An isoleucine on a β-strand of the target, a putative acetyltransferase from Gammaproteobacteria, offered a binder two kinds of contact: a backbone available for hydrogen bonding and a hydrophobic side chain to pack against. A 67-residue minibinder engaged both. All structures and outcomes described here were computational predictions, and none was measured experimentally.

Target sequence: MIRKATPADLPALLDIWLEATQQAHDFIEPSFWEGKFEDMRDHYLPSADVWLYERDGRPLGFFALQEHILAALFVSPSEHGQGIGSALLEKARSMTDGLELSVYERNSEAVAFYQKHGFCQIDLRTDQRAGHVELVMLDCTQMDGAERRAADREAVELMQPG

Starting binder sequence: MKKLDEFLEEIKENGYQFRSIFEKYPEINEVSEEELLAFVDENKDLFPPDILPDLRYYIKYHYRRKR

Backbone model:
């Protein structure tokens, strides 16, 4: 079940974030993320539109939106492979057009996840603080649903030459 | 136009940096969305084939945000 986060959820979300981000970013020292904990707690999460996936009252993942920017999407590592990330992404897609995000190039699982869900790279940049390349990705599926359906009809017609 | 040729070369060399490329060639904004898409279609064999659907999406996204 996906619901809007409240301030009472913040400790659970920080635990999810820190565990997940350190595991996903094994090419970056864990202390880098620990150094961001206070900013996440005091500024980033409180100022974002945060929604979480819970099961039996326990948060298992969340995302944070800042306008059309998907600033965070994390799932507890123990809960990977259960469709939670996909469900959170679909909720975020329903809330805004043209979702945009950044993801480290070396986080190959996240890159593959977003590519599988129709995101395409639109830029790249070096994160000066971490010293690693980030990809800027755009949700390329939300603006052309009618075009995709039209292309599907053409493909069917070509398969039935008559 | 000479700037469209440079744009083409930049996409061939540095594709998937669309935002940075569009910023490098602000003259592209003087061309309409429809004209730029036609340019891409007329020259589709000169672009890496994997990039074309994504480039077309970015063009539409770019002009939509400019409104």
């Amino acid at each position: 079940m996906i619901r809007k986060a409240t301030p009472a959820d913040l400790p659970a979300l920080l635990d999810i974030w820190l565990e997940a981000t350190q595991q996903a970013h094994d090419f970056i020292e864990p202390s880098f993320w620990e150094g961001k904990f206070e900013d996440m707690r005091d500024h980033y999460l409180p100022s974002a539109d945060v929604w979480l996936y819970e099961r039996d009252g326990r948060p298992l993942g969340f995302f944070a939106l800042q306008e059309h920017i998907l600033a965070a999407l994390f799932v507890s590592p123990s809960e990977h492979g259960q469709g939670i990330g996909s469900a959170l992404l679909e909720k975020a897609r329903s809330m805004t057009d043209g979702l945009e995000l950044s993801v480290y190039e070396r986080n190959s699982e996240a890159v593959a996840f977003y590519q599988k869900h129709g995101f395409c790279q639109i830029d790249l940049r070096t994160d000066q603080r971490a010293g690693h390349v980030e990809l800027v990705m755009l949700d390329c599926t939300q603006m052309d649903g009618a075009e995709r359906r039209a292309a599907d009809r053409e493909a069917v017609e070509l398969m039935q030459p008559g | 136009m000479k700037k469209l040729d440079e744009f083409l070369e930049e996409i061939k060399e540095n594709g998937y940096q669309f935002r940075s490329i569009f910023e490098k060639y602000p003259e592209i904004n003087e061309v309409s969305e429809e004209e730029l898409l036609a340019f891409v279609d007329e020259n589709k064999d000169l672009f890496p084939p994997d990039i074309l659907p994504d480039l077309r999406y970015y063009i539409k996204y770019h002009y939509r945000r400019k409104r």

Binder residues 16–20, running from a loop into helix 2, lay along the target strand bearing this isoleucine, Ile122. The binder's helix 5 met the same strand and the surrounding surface. Every target residue discussed is numbered 68 or higher, and lower numbers belong to the binder. Each candidate was compared with the parent sequence, the best design up to that point.

## Candidate 1: positions 53 and 54

Pro53Glu+Asp54Val altered helix 5, where Pro53 made no lasting contact and Asp54 rested against target Cys120. Set against the starting design, this variant was predicted to be a far stronger binder, and it became the parent sequence. Val54 still met Cys120, while Glu53 only grazed Met143. Valine plausibly suited the nonpolar cysteine better than a carboxylate did, although neither replacement was tested alone.

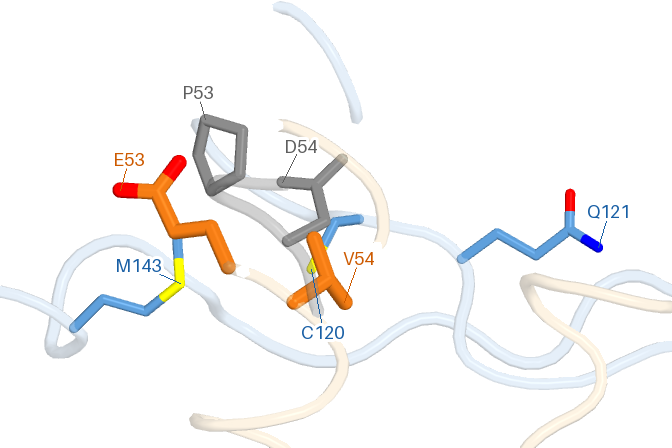
Pro53Glu+Asp54Val, with old side chains in gray, new ones in orange, and target Cys120, Gln121 and Met143 in blue. Only one of the repeated predictions is pictured each time, with dashes for its possible hydrogen bonds; a bond that most other predictions lack is treated as absent in the text.

## Candidate 2: position 57

Tyr57Arg replaced a helix 5 tyrosine that contacted target Leu138, Cys140, Gln142 and Met143 and hydrogen-bonded to the Asp139 backbone. Its predicted effect was to leave binding about as it was, and the parent sequence stayed. Arg57 turned to Cys120 and the Gln121 backbone. Binder Tyr16 lost its contacts while Gln17 and Phe18 gained others, so the changes may have offset one another.

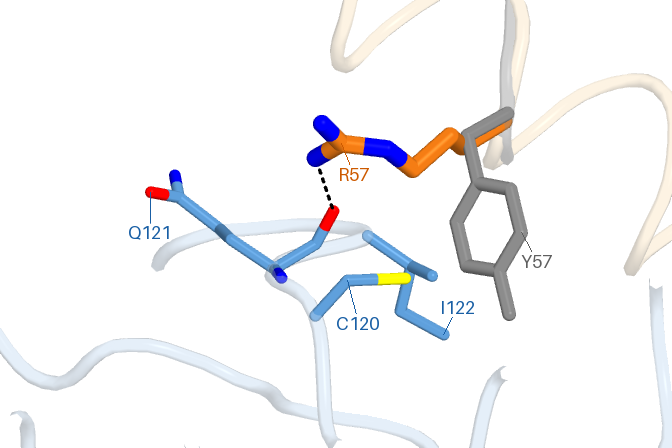
Tyr57Arg near target Cys120, Gln121 and Ile122, with the parent overlaid on the new pose.

## Candidate 3: position 58

Tyr58Leu removed a helix 5 ring that lay against target Ile122. The computed verdict was far worse. Leucine still reached Ile122, but binder Tyr61 lost its hydrogen bonds to His68 and Glu100, suggesting that the larger ring helped position the helix for those bonds.

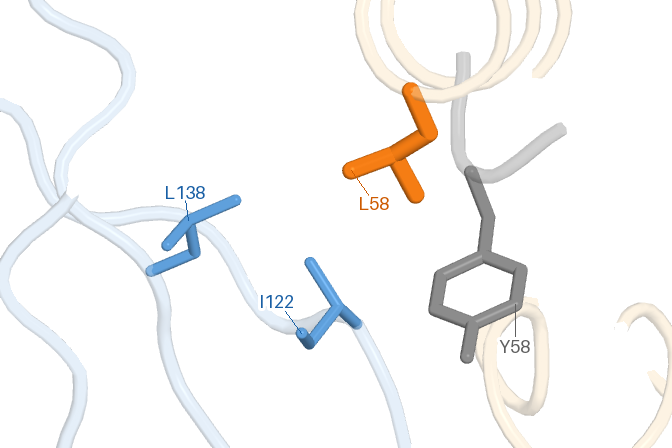
Tyr58Leu beside target Ile122 and Leu138.

## Candidate 4: positions 18, 53, 61 and 65

Phe18Leu+Glu53Asn+Tyr61Leu+Arg65Ala spanned both binding segments. Phe18 had packed against target Ile122, Glu53 had grazed Met143, Tyr61 had bonded to His68 and Glu100, and Arg65 had met His68 and the Asp97 backbone. The set was predicted to disfavor complex formation strongly. The binder shifted, and although Asn53 reached Glu147, Leu18 kept only its backbone bond. Leu61 met Gly98 and Leu138, and Ala65 scarcely reached His68. Neither side chain can form hydrogen bonds, which probably contributed.

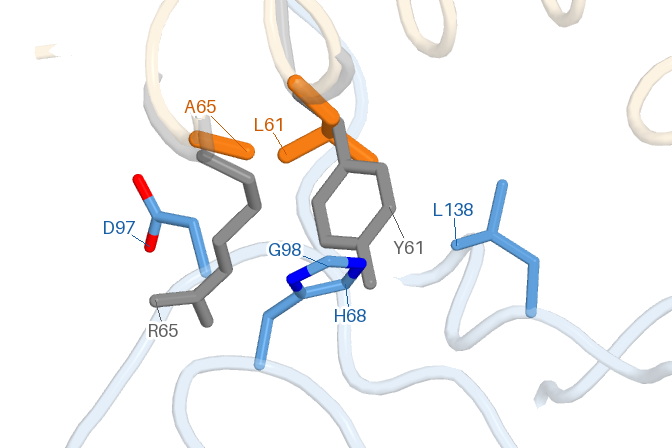
Tyr61Leu+Arg65Ala near target His68, Asp97, Gly98 and Leu138, with the parent overlaid on the new pose.

## Candidate 5: positions 53, 54, 61 and 64

Glu53Leu+Val54Phe+Tyr61Pro+Arg64His changed the residues facing target Met143, Cys120 and the His68–Glu100 pair, along with an arginine that brushed Asp97 and Gly98. This variant was modelled as a far weaker binder than the parent sequence. No reliable pose emerged, so its contacts could not be assigned. Proline may have disrupted helix 5, or phenylalanine may have crowded Cys120.

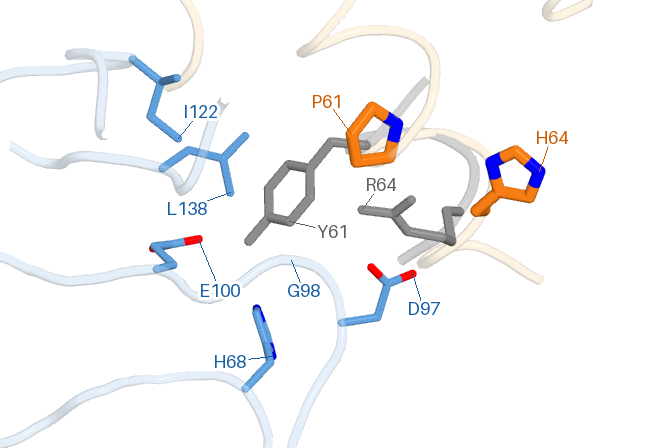
Tyr61Pro+Arg64His, laid onto the parent's pose, near target His68, Asp97, Gly98 and Glu100.

## Candidate 6: position 19

Arg19Tyr replaced a helix 2 arginine that formed a salt bridge with target Glu100, paired its backbone with that of Ile122 and lay against Asp123. Its computed effect was to weaken binding. Tyr19 engaged only Asp123, and binder Tyr16 lost its bond to Gln121. A positive charge probably suited this acidic patch better than a neutral ring.

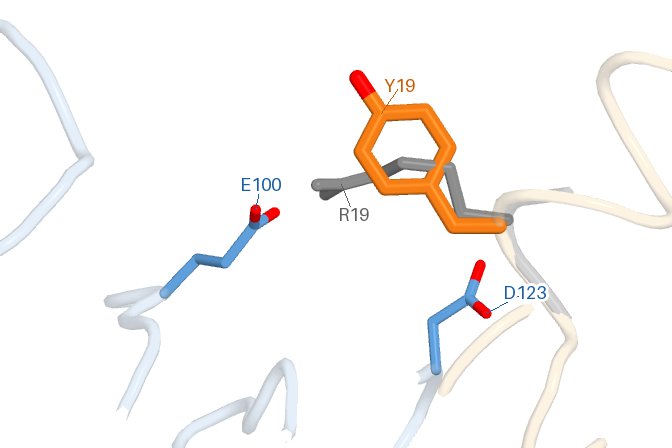
Arg19Tyr beside target Glu100 and Asp123, with the parent overlaid on the new pose.

## Candidate 7: position 57

Tyr57Met exchanged the ring lying across target Leu138, Cys140, Gln142 and Met143 for a flexible chain. The prediction was no appreciable difference, and the replacement was not kept. Met57 contacted Cys140, Met143 and Asp144, implying that such packing could stand in for the tyrosine and its hydrogen bond.

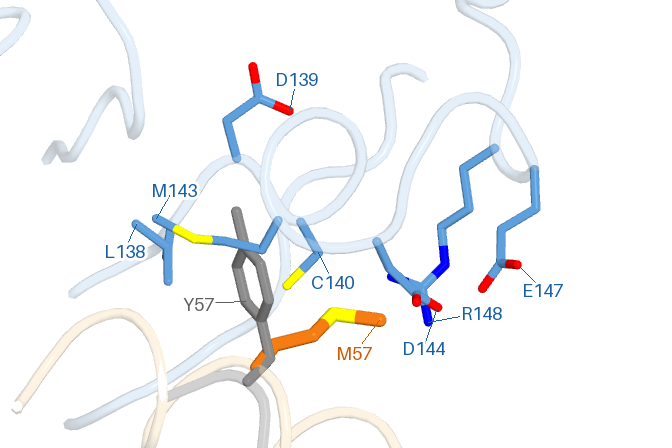
Tyr57Met among target Leu138, Asp139, Cys140, Met143 and Asp144.

## Candidate 8: positions 18 and 53

Phe18Leu+Glu53Ala changed the ring on target Ile122 and the glutamate skimming Met143. The pair was expected to disfavor complex formation. Ala53 settled against Met143 and Glu147, whereas Leu18 again kept its backbone bond without packing against Ile122, and binder Tyr16 no longer packed against Gln121. Loss of the ring was a plausible cause, though it was not isolated.

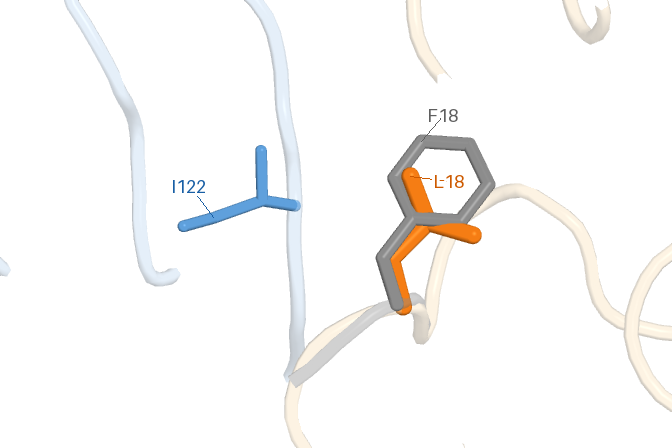
Phe18Leu at target Ile122, with the parent overlaid on the new pose.

## Candidate 9: positions 19, 53, 61 and 65

Arg19His+Glu53Lys+Tyr61Met+Arg65Gln replaced the partners of target Glu100, His68 and Asp97, and the glutamate near Met143. Relative to the parent sequence, the variant was a far weaker binder in the model. His19 hydrogen-bonded to Glu100, Lys53 formed a salt bridge with Asp144, and Gln65 bonded to His68 and Gly98, while Met61 met only Gly98. These contacts apparently could not make up for the Arg19 salt bridge and the Tyr61 hydroxyl.

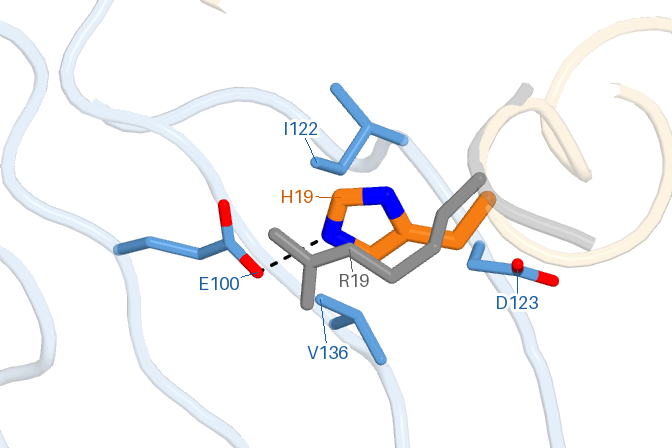
Arg19His near target Glu100, Ile122, Asp123 and Val136, with the parent overlaid on the new pose.

## Candidate 10: positions 18, 53, 61 and 64

Phe18Tyr+Glu53Gln+Tyr61His+Arg64Leu altered the rings facing target Ile122 and the His68–Glu100 pair, plus two residues in marginal contact. Their predicted effect was to weaken binding. Tyr18 preserved the Ile122 contacts, Gln53 met Met143, and Leu64 made no stable contact. His61 bonded to Glu100 but not His68, perhaps because it was too short to bridge them, though its share of the outcome was uncertain.

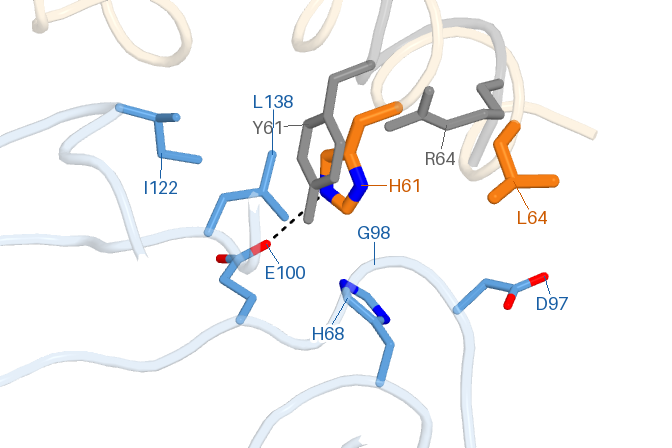
Tyr61His+Arg64Leu near target His68, Asp97, Gly98, Glu100 and Leu138.

## Candidate 11: position 17

Gln17Tyr enlarged a loop residue resting on target Leu124. The computed verdict was worse. Tyr17 kept that contact, while the backbone of binder Tyr16 lost its bond to Gln121. The ring may have disturbed the loop, but Tyr57Arg had lost the same bond without a net penalty, so the contacts did not fully explain the result.

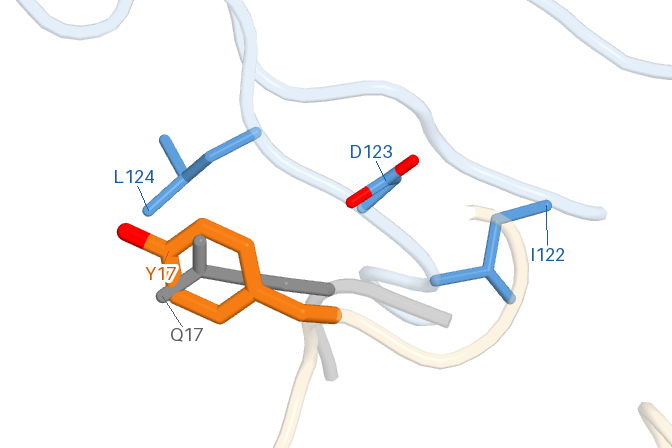
Gln17Tyr beside target Ile122, Asp123 and Leu124.

## Candidate 12: positions 61 and 65

Tyr61Phe+Arg65Gln removed the hydroxyl bonded to target His68 and Glu100 and the arginine bonded to the Asp97 backbone. In the model, this likely disfavored complex formation. Phe61 lay against His68, Gly98 and Leu138, and Gln65 only brushed His68. Because ring packing survived, the missing hydrogen bonds at one or both positions were the probable cause.

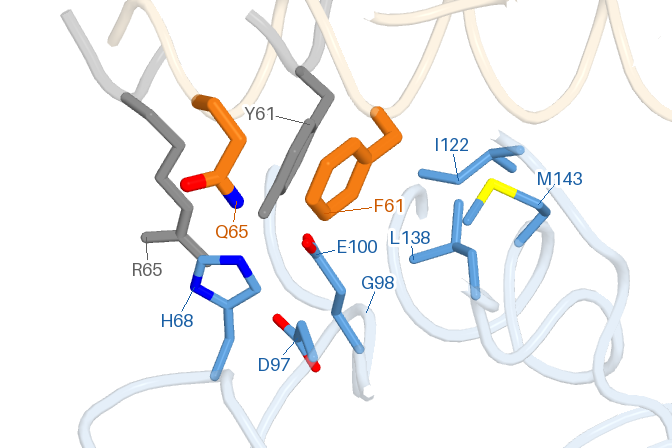
Tyr61Phe+Arg65Gln near target His68, Asp97, Gly98, Glu100 and Leu138.

## Candidate 13: position 16

Tyr16His changed a loop residue that leaned on target Gln121 and bonded through its backbone to Gln121 and Asp123. The variant was predicted to be a roughly equivalent binder, so the parent sequence was retained. His16 reproduced every contact, presumably because the hydrogen bonds did not involve its ring.

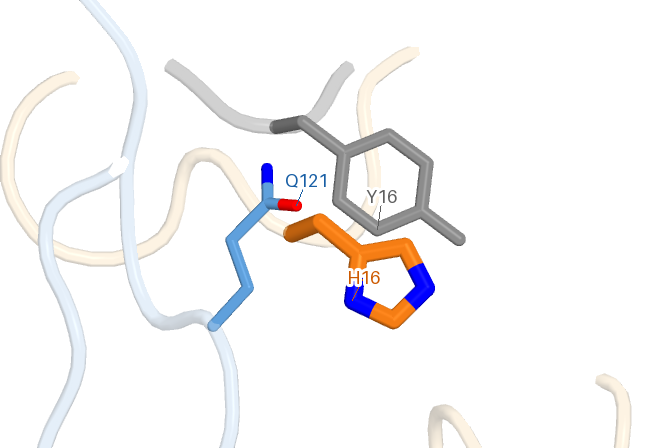
Tyr16His beside target Gln121.

## Candidate 14: positions 19 and 57

Arg19Phe+Tyr57Asn replaced the arginine paired with target Glu100 and the ring covering Cys140 and Met143. The modelled effect was to weaken binding greatly. Phe19 hardly touched Asp123, Asn57 moved to Cys120, Gln121 and Ile122, and the binder shifted, rearranging its bonds along the strand. As with Arg19Tyr, the lost salt bridge probably contributed.

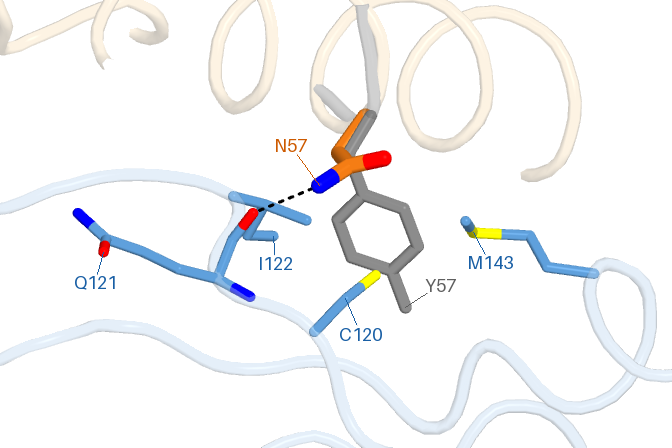
Tyr57Asn with target Cys120, Gln121, Ile122 and Met143, and the parent overlaid on the new pose.

## Candidate 15: position 57

Tyr57Ile put a branched aliphatic side chain in place of the tyrosine that bonded to target Asp139 and covered Cys140, Met143 and their neighbors. The predicted verdict was better, and this candidate became the parent sequence. Ile57 contacted only Cys140 and Met143. It may have fitted these sulfur-containing residues more snugly than tyrosine or flexible methionine, although the contacts alone did not explain the gain.

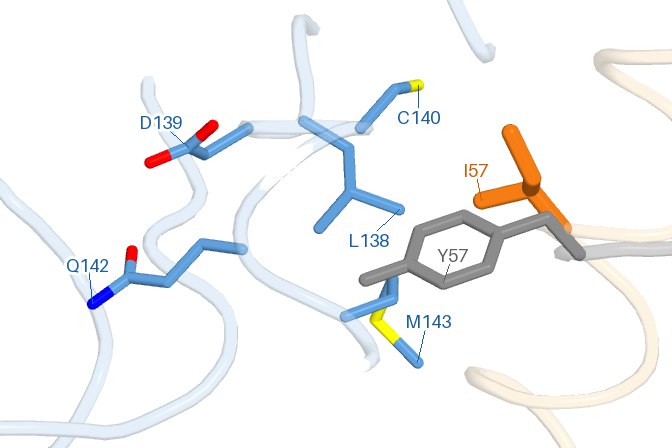
Tyr57Ile among target Leu138, Asp139, Cys140, Gln142 and Met143.

## Candidate 16: positions 8, 16, 48 and 64

Leu8Ala+Tyr16Phe+Pro48Ser+Arg64Lys included two residues without lasting target contacts, Leu8 in helix 1 and Pro48 in a loop. Tyr16 engaged target Gln121 and Asp123, while Arg64, in this parent sequence, formed a salt bridge with Asp97 and touched Met143. The combination was predicted to favor complex formation and was kept. Phe16 preserved the strand contacts, and Lys64 retained only the salt bridge. No new contact explained the gain, and no single replacement could be credited.

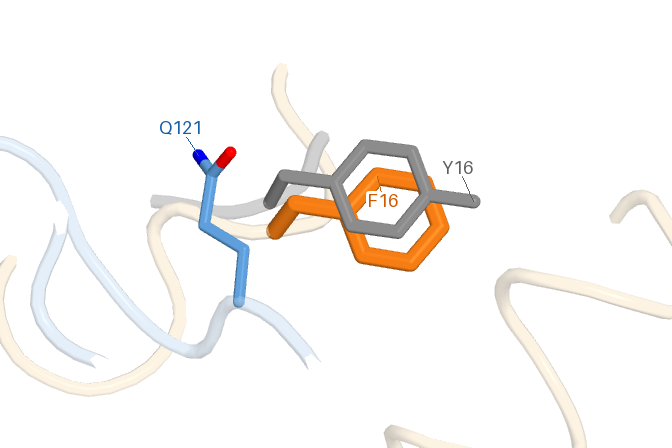
Tyr16Phe beside target Gln121.

## The resulting design and the target's preferences

Candidate 16 was the best design overall and was predicted to bind far better than the start. It carried Leu8Ala+Tyr16Phe+Pro48Ser+Pro53Glu+Asp54Val+Tyr57Ile+Arg64Lys, and its interface was modelled with confidence.

Final binder sequence: MKKLDEFAEEIKENGFQFRSIFEKYPEINEVSEEELLAFVDENKDLFSPDILEVLRIYIKYHYKRKR

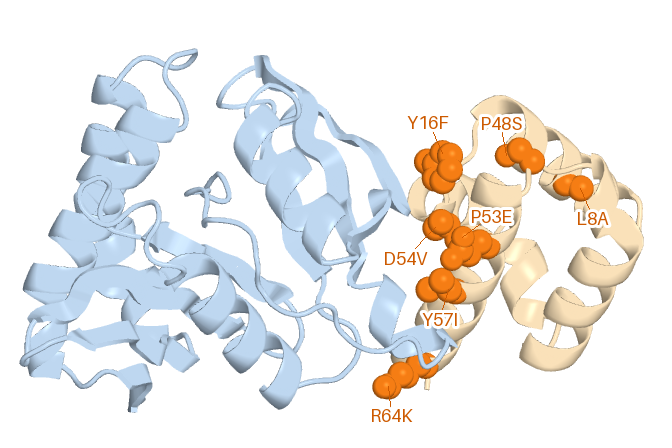
The final complex, with the target in pale blue, the binder in pale orange and side chains that differ from the start as orange spheres.

The predictions favored a binder whose residues 16–20 followed target Gln121–Leu124, held largely by backbone hydrogen bonds. Position 16 accepted tyrosine, histidine or phenylalanine, and position 17 preferred glutamine to tyrosine. Aromatic rings at 18 and 58 packed against target Ile122, and arginine at 19 paired with Glu100.

Along helix 5, the predictions favored compact hydrophobic side chains, with valine at 54 against target Cys120 and isoleucine at the fairly tolerant position 57 against Cys140 and Met143. Farther along, they favored tyrosine at 61 to bridge His68 and Glu100, and basic residues at 64 and 65 near Asp97. The evidence for positions 18, 54, 61, 64 and 65 came only from combined replacements and was less certain. The changes to avoid, on these predictions, were leucine in place of either ring on Ile122, loss of the charge at 19, and replacement of Tyr61, including by a helix-breaking proline.